The target was holo-[acyl-carrier-protein] synthase from Bacillota, possibly a single domain of it: MIEIDRIARALRRQKFIERIYTKREQELLRARTAQSWAARFAAKEAVMKALGCGLRQGVRFTDIEILNEESGRPVVILAGQAQKAAQLQRVAAVHISLSHNRSTAVAYALSVGEES

The starting design was a 72-residue minibinder: SRKRWVTVVPFEINLEPRKGKYSRLDFVFVAALVVQDRARGVPEEEIRREYELSPEEYREALELYAELERRQ

Backbone model:
Amino acid sequence: MIEIDRIARALRRQKFIERIYTKREQELLRARTAQSWAARFAAKEAVMKALGCGLRQGVRFTDIEILNEESGRPVVILAGQAQKAAQLQRVAAVHISLSHNRSTAVAYALSVGEES
Amino acid sequence: SRKRWVTVVPFEINLEPRKGKYSRLDFVFVAALVVQDRARGVPEEEIRREYELSPEEYREALELYAELERRQ
Repeated sequence: MIEIDRIARALRRQKFIERIYTKREQELLRARTAQSWAARFAAKEAVMKALGCGLRQGVRFTDIEILNEESGRPVVILAGQAQKAAQLQRVAAVHISLSHNRSTAVAYALSVGEES
Repeated sequence: SRKRWVTVVPFEINLEPRKGKYSRLDFVFVAALVVQDRARGVPEEEIRREYELSPEEYREALELYAELERRQ
């Protein structure tokens, strides 16, 4: 009984993960805590807000890929509708920072742009 | 040279345990995916079936994501 429920929850979680995180992100976050996964989710949301776009404009979570540089510093890679939104607003750079504890995950997104 | 601007946006997620089918984080994922699917034109009935949501839970998911978007 309990094992069946755990398997069902794990299968549901995996389906969500595949919709929200790229394969590269899933590899990066493998064996990491729920807080680590949540912080990256929060970062995607923060980036959407910083770009003035969102799910209602057709942005997908996987259009905002958050990986690490060799230093361990997070880096943001935009694709699809997120990339288009950044181009339309003349965003030159997007940076993030991540933080979490047992009960909270927080991200900051900073977008830097130019006027035409 | 060209004029520049900077936008800084925080985003915070509460991870406190909750009762029910979905953990708090999982329900945040569900809420976001519900909004994503709806924006792609998926009918409510199909969305509720995919995520096993009652009509009330569907409305709760929409409200949760709207609240997350409003937070500063």

The site had two parts. The binder's strand paired with the target strand running from A105 to G113, while its first helix lay against a hydrophobic patch formed by the target's F16, I20, F41 and F61, bordered by R19, R56 and R60. All structures and binding outcomes described here were predicted by computer, and none was measured. Replacements always refer to the binder, and each variant was built on the running best and compared with it.

The first variant was L33F. Leucine 33, in the binder's first helix, rested against the target's F16, R19 and I20. The modelled interface improved, and this variant became the running best. Phenylalanine kept the same partners, and the binder's Q36 gained a hydrogen bond to R19. The broader aromatic side chain probably covered the patch more fully.

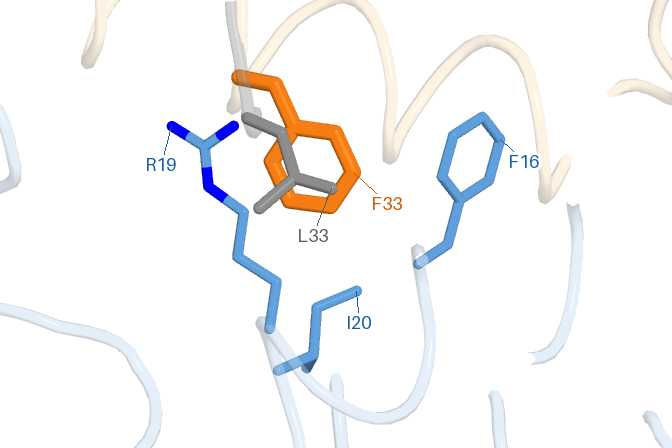
L33F, with the old side chain in gray, the new one in orange and the target's F16, R19 and I20 in blue. Only one of the repeated predictions is pictured each time, with dashes for its possible hydrogen bonds; only those that persist from model to model count as bonds in the text.

I13N/V35Y/E69Q altered the strand and two helices. I13 had touched the target's F41 and A42 and paired with A105, V35 had met R56, and E69 had bonded to K49 and R56. The modelled interface deteriorated sharply, and the variant was dropped. The binder shifted, with N13 bonding to the target backbone at R102 and S103. Y35 reached L55, while Q69 traded the R56 salt bridge for a hydrogen bond to E45. A polar amide in a hydrophobic spot may have displaced the strand, though its effect was not isolated.

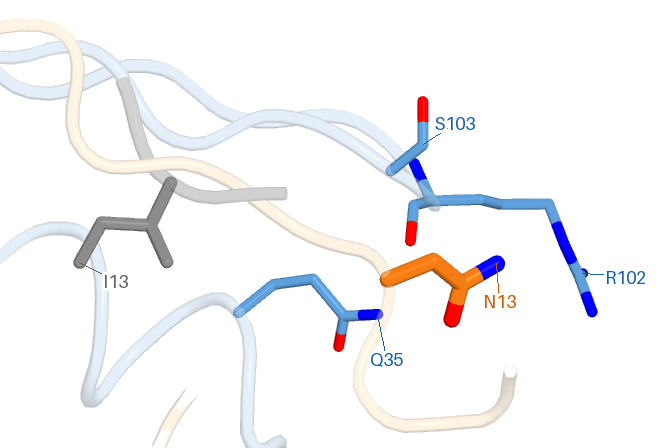
I13N near the target's Q35, R102 and S103, with the old binder laid onto the new pose.

V9A/P10M replaced two strand neighbours: V9, against the target's K49 and A50, and P10, against Y108. With this pair the modelled interface improved, and both were carried forward. The new residues kept those contacts, and the backbone of M10 gained a hydrogen bond to K49. Proline fits regular strands poorly, so its removal may have helped, as may a smaller side chain beside the target helix.

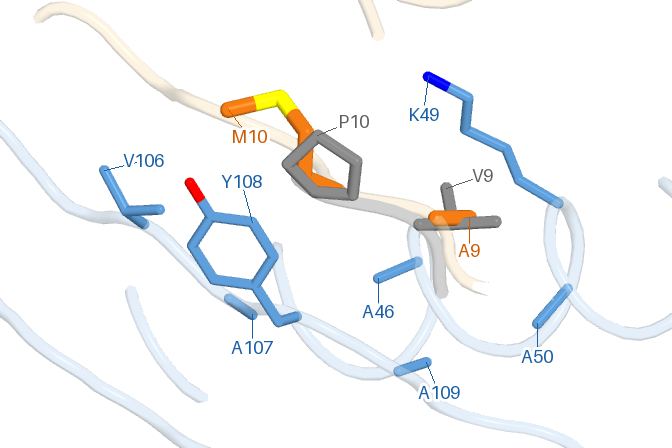
V9A/P10M beside the target's K49, A50, Y108 and A109.

In V8R/E50D, the outgoing strand valine had touched the target's L110, and the glutamate, in the second helix, had formed a salt bridge with the target's K15. The modelled interface was essentially unchanged, so the running best stood. R8 still lay against L110, but the shorter D50 found no lasting partner. That salt bridge apparently mattered little, unless the two effects cancelled.

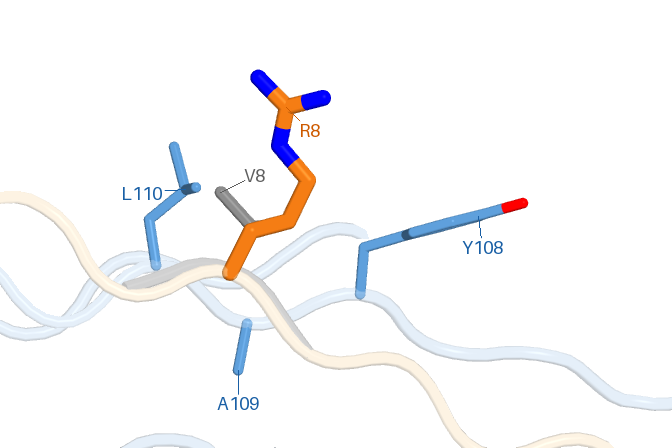
V8R with the target's Y108, A109 and L110.

Next came N14F/F29Y/V35L. On the strand, N14 had only grazed the target's S103; in the first helix, F29 had nestled among F16, I20 and F41, and V35 had leaned on R56. The modelled interface deteriorated, and none was kept. Y29 added a hydrogen bond to the target's Y21, while F14 and L35 made only glancing contact. Burying a hydroxyl may have cost more than its bond returned, although the looser contact with R56 could also have contributed.

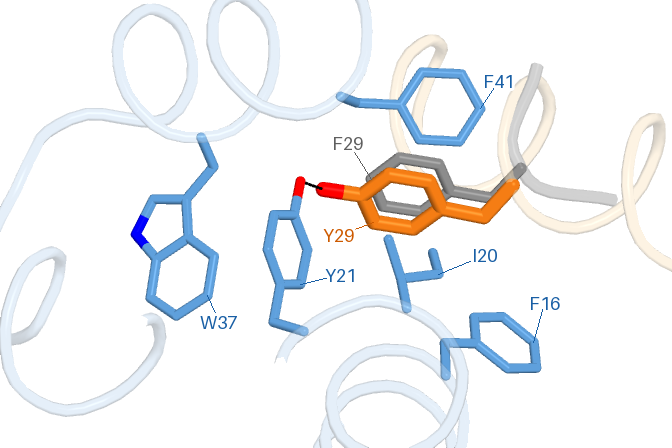
F29Y among the target's F16, I20, Y21, W37 and F41.

F29M/Q36G/A39I lay entirely in the first helix. F29 occupied the hydrophobic patch, Q36 touched the target's L55 and bonded to R19 and the V59 backbone, and A39 met R56. The set was discarded because the modelled interface deteriorated. M29 retained the ring's partners and I39 reached L55, but G36 lost the glutamine's bonds, and the binder's E69 lost its bridge to R56. Glycine's tendency to loosen helices and the missing aromatic ring were both plausible causes.

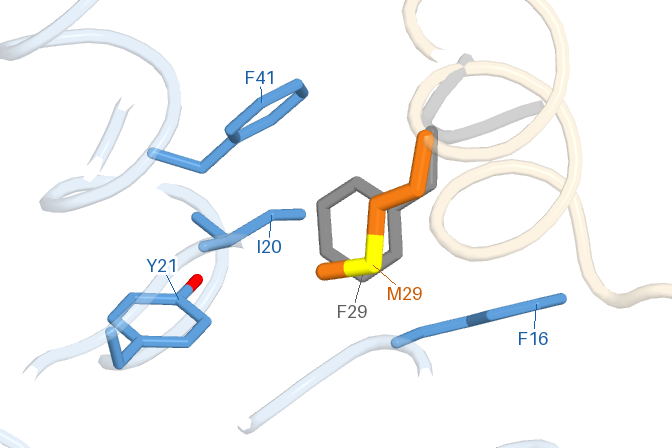
F29M with the target's F16, I20, Y21 and F41.

M10W/I13V returned to the strand, where M10 lay on the target's Y108 and I13 contacted A38, F41 and A42. The modelled interface held level, and the running best was retained. W10 preserved methionine's contacts without adding any, while V13 kept F41 and the pairing with A105 but let go of both alanines. These positions seemed to allow some variation in hydrophobic size.

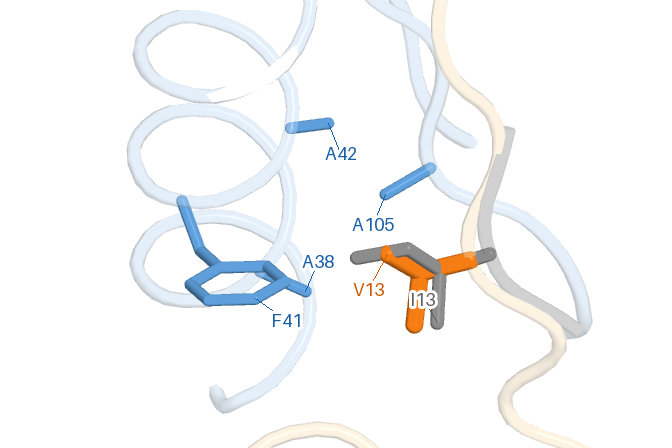
I13V beside the target's A38, F41, A42 and A105.

A9G/D26K/L68I involved A9, against the target's K49 and A50; D26, in the first helix against F16; and L68, in the third helix and just brushing K49. A large deterioration of the modelled interface ruled this variant out. G9 kept only its backbone pairing, K26 had no stable contact, and a backbone bond to K49 appeared at I68 but vanished at M10. Glycine may have left the strand underpacked and too flexible, and lysine may have been repelled by the target's nearby R13.

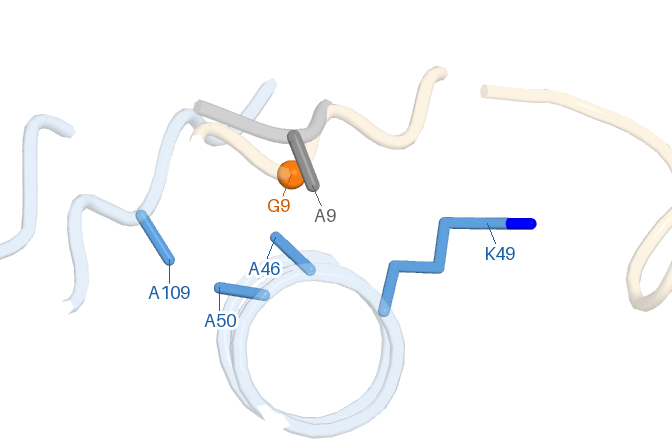
A9G with the target's A46, K49, A50 and A109.

T7R/I13V/N14P was confined to the strand. T7 had touched the target's A50 and paired with S111, I13 had contacted A38, F41 and A42, and N14 had skimmed S103. The modelled interface improved, making this the running best. R7 added hydrogen bonds to the target's Q89 and the A50 backbone, V13 kept all of isoleucine's partners, and P14 made little contact. Since I13V had brought no gain alongside M10W, arginine's reach or proline's stiffening of the strand end seemed likelier explanations, but neither was tested alone.

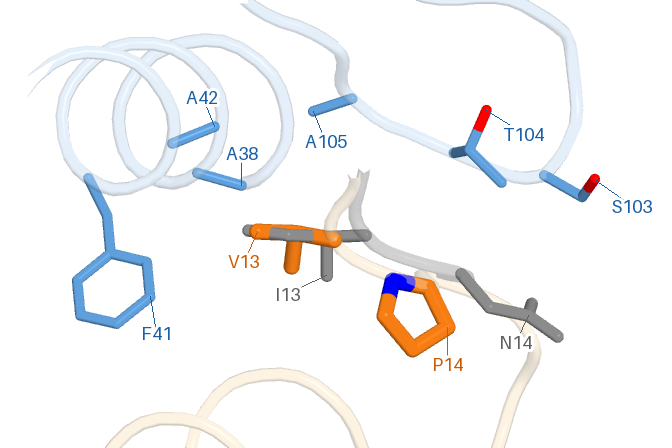
I13V/N14P near the target's A38, F41, A42, S103 and T104.

R40D reversed a charge in the first helix, where R40 sat close to the target's similarly positive R19 and R60. The modelled interface neither improved nor deteriorated appreciably, and arginine stayed. D40 formed a salt bridge with R60, while the binder's Q36 lost its bond to R19. The changes may have offset each other, or water may have screened the new charge pair.

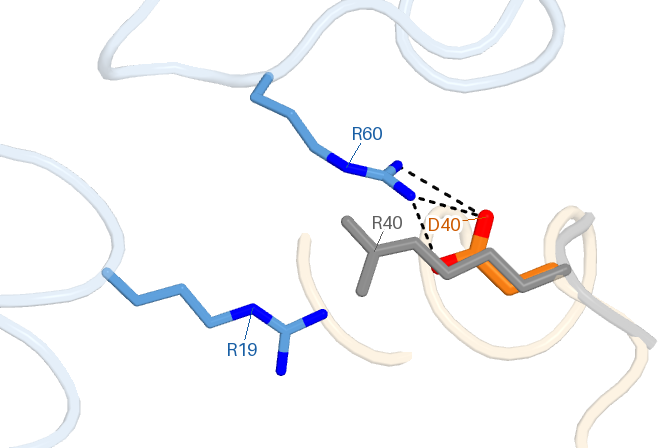
R40D with the target's R19 and R60.

Y22W/F33M changed two residues that touched the target's F16: Y22 in a loop, and F33, which also met R19 and I20. Here the modelled interface deteriorated, leaving the running best in place. W22 added contact with the target's R12, whereas M33 gained F61 but lost F16. Together with L33F, this suggested that a ring at position 33 suited F16, though tryptophan could have shared the blame.

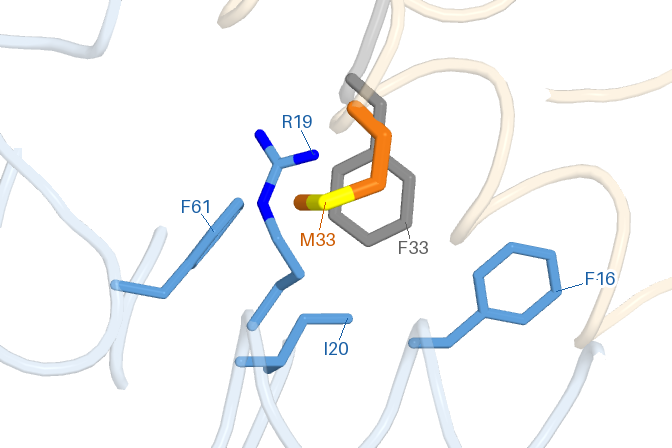
F33M among the target's F16, R19, I20 and F61.

F29Y/F33Y added a hydroxyl to each of the binder phenylalanines resting on the target's F16 and I20. The modelled interface deteriorated, so both phenylalanines remained. The tyrosines preserved the packing and made new hydrogen bonds, Y29 to the target's Y21 and Y33 to the F16 backbone. A hydroxyl must shed water to enter a hydrophobic patch, and these bonds probably failed to repay that cost.

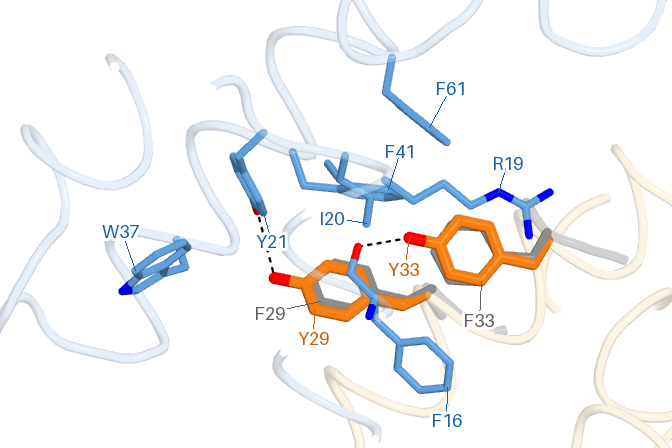
F29Y/F33Y with the target's F16, R19, I20, Y21 and F41.

M10P/F33L restored two starting residues. M10 had contacted the target's Y108 and K49, and F33 had covered F16, R19 and I20. The modelled interface deteriorated markedly, and the reversal was rejected. The packing partners of both positions persisted, but the bonds from the position 10 backbone to K49 and from the binder's Q36 to R19 disappeared. This agreed with the earlier gains, and suggested that fit and backbone geometry mattered even when the neighbours stayed the same.

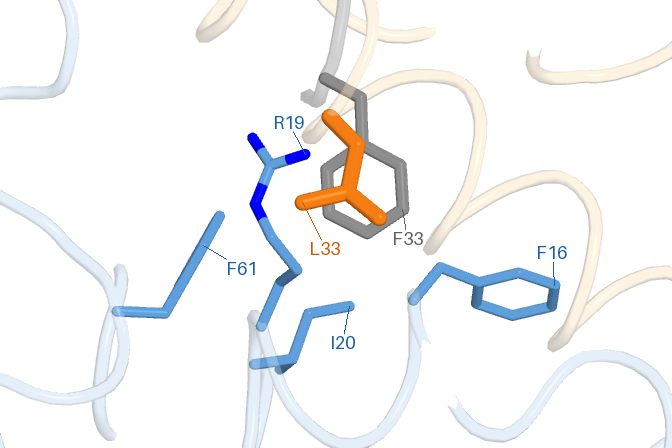
F33L beside the target's F16, R19, I20 and F61.

E12L replaced a strand glutamate lying across the target's T104 and V106. It left the modelled interface much as before and was not adopted. Leucine touched only T104, so the position apparently offered little extra surface for a hydrophobic group to bury.

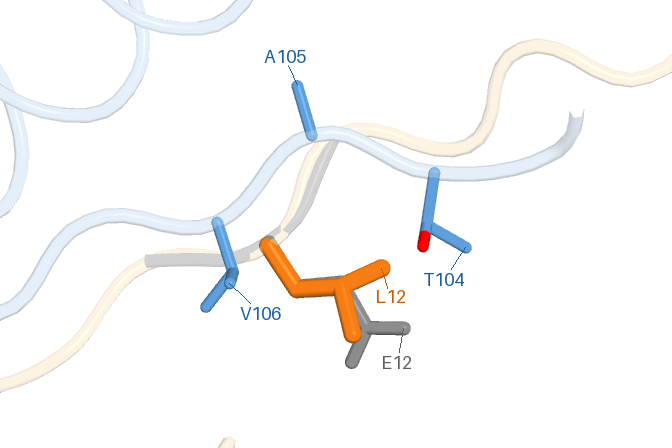
E12L with the target's T104, A105 and V106.

In R2V/L15K/L25F, R2 near the binder's N terminus had no regular partner, and L25 in the first helix touched the target's A38. L15, in the loop after the strand, fitted against Q35, S103, T104 and A105 and shared a backbone bond with S103. The modelled interface deteriorated severely, and the variant was set aside. K15 held only T104, and the binder's V13 lost F41 and A42. V2 remained free, while F25 spread onto the target's A34 and Q35. Lysine probably unseated the end of the strand, although crowding by F25 was also possible.

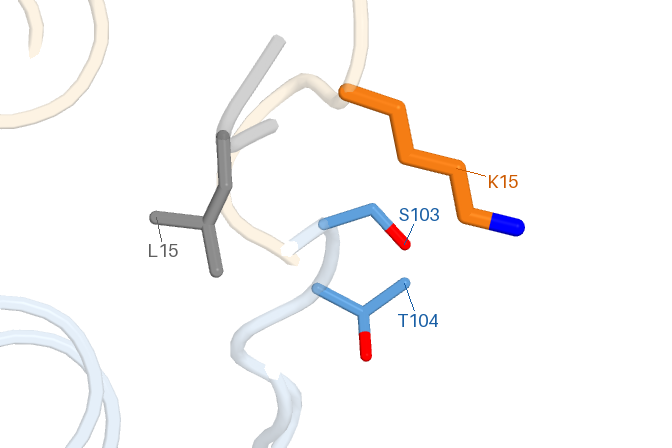
L15K near the target's S103 and T104, with the old binder laid onto the new pose.

V28I enlarged a first-helix residue that leaned on the target's F41. No real change in the modelled interface followed, and valine was kept. Isoleucine met the same ring, and its extra carbon seemingly found nothing more to cover.

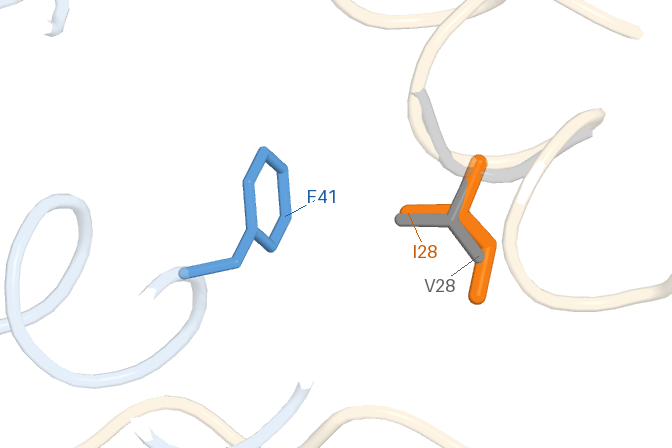
V28I beside the target's F41.

W5R replaced a strand tryptophan spread across the target's Q89, V91 and S111 through E115. The modelled interface stayed about the same, as did the running best. R5 lost most of that packing but kept E115 and the backbone pairing with G113, and it bonded to the Q89 backbone. The new bond may have compensated, or backbone pairing may have mattered more here than the side chain.

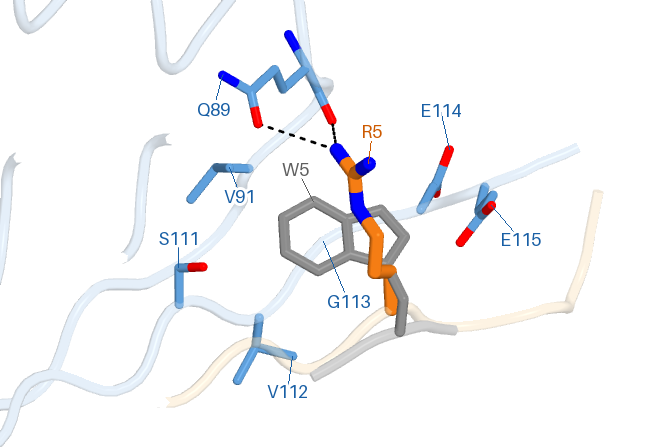
W5R with the target's Q89, V91, G113 and E115.

L15H/A32Y altered the loop leucine lying against the target's Q35 and S103 through A105, along with a first-helix alanine facing F41 and F61. The modelled interface deteriorated greatly, and neither replacement was kept. H15 retained the S103 pairing and bonded to the R102 backbone but lost A105. Y32 reached the target's E45 and L55, while the binder's V35 and A39 came away from R56. The bulky tyrosine may have wedged the helix outward, and histidine may have been too polar for leucine's place.

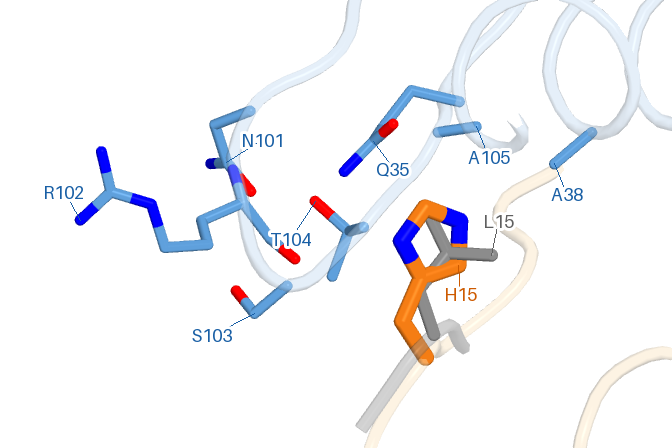
L15H among the target's Q35, R102, S103, T104 and A105.

The best design overall carried T7R/V9A/P10M/I13V/N14P/L33F. Its modelled interface was greatly improved over the start and was predicted with confidence.

Its sequence was: SRKRWVRVAMFEVPLEPRKGKYSRLDFVFVAAFVVQDRARGVPEEEIRREYELSPEEYREALELYAELERRQ

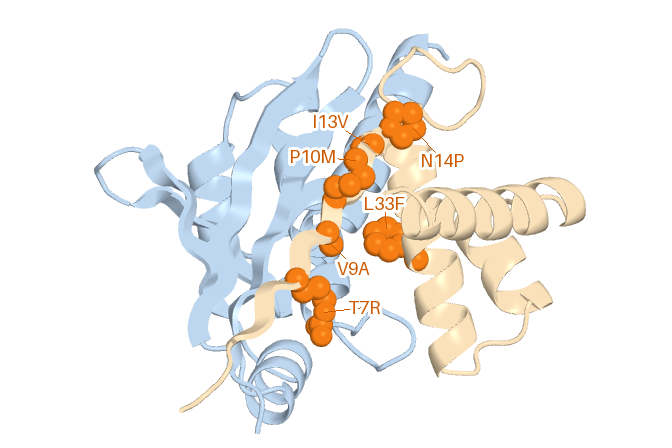
The whole final complex, with the target in pale blue, the binder in pale orange and the side chains that differ from the start as orange spheres.

Against this target, the predictions favored a binder strand paired along A105 to G113, with F11 resting on the target's A42, E45 and A46. The preferred strand combined alanine at 9 with methionine at 10, carried valine or isoleucine at 13, and led into leucine at 15. Arginine at 7, reaching the target's A50 and Q89, and proline at 14 were favored as part of a group. Binder positions 5, 8, 12, 28, 40 and 50 tolerated the alternatives tried.

On the first helix, the predictions favored phenylalanines at 29 and 33 over the target's F16 and I20, with a small residue at 32 and hydrogen-bonding glutamine at 36. The features to avoid were inferred from combined replacements: hydroxyls or methionine at the two aromatic positions, polar or charged residues at 13 and 15, glycine at 9 or 36, proline at 10, lysine at 26 and bulk at 32. Overall, predicted binding was best when the strand stayed paired and the hydrophobic patch was covered by snug, nonpolar side chains.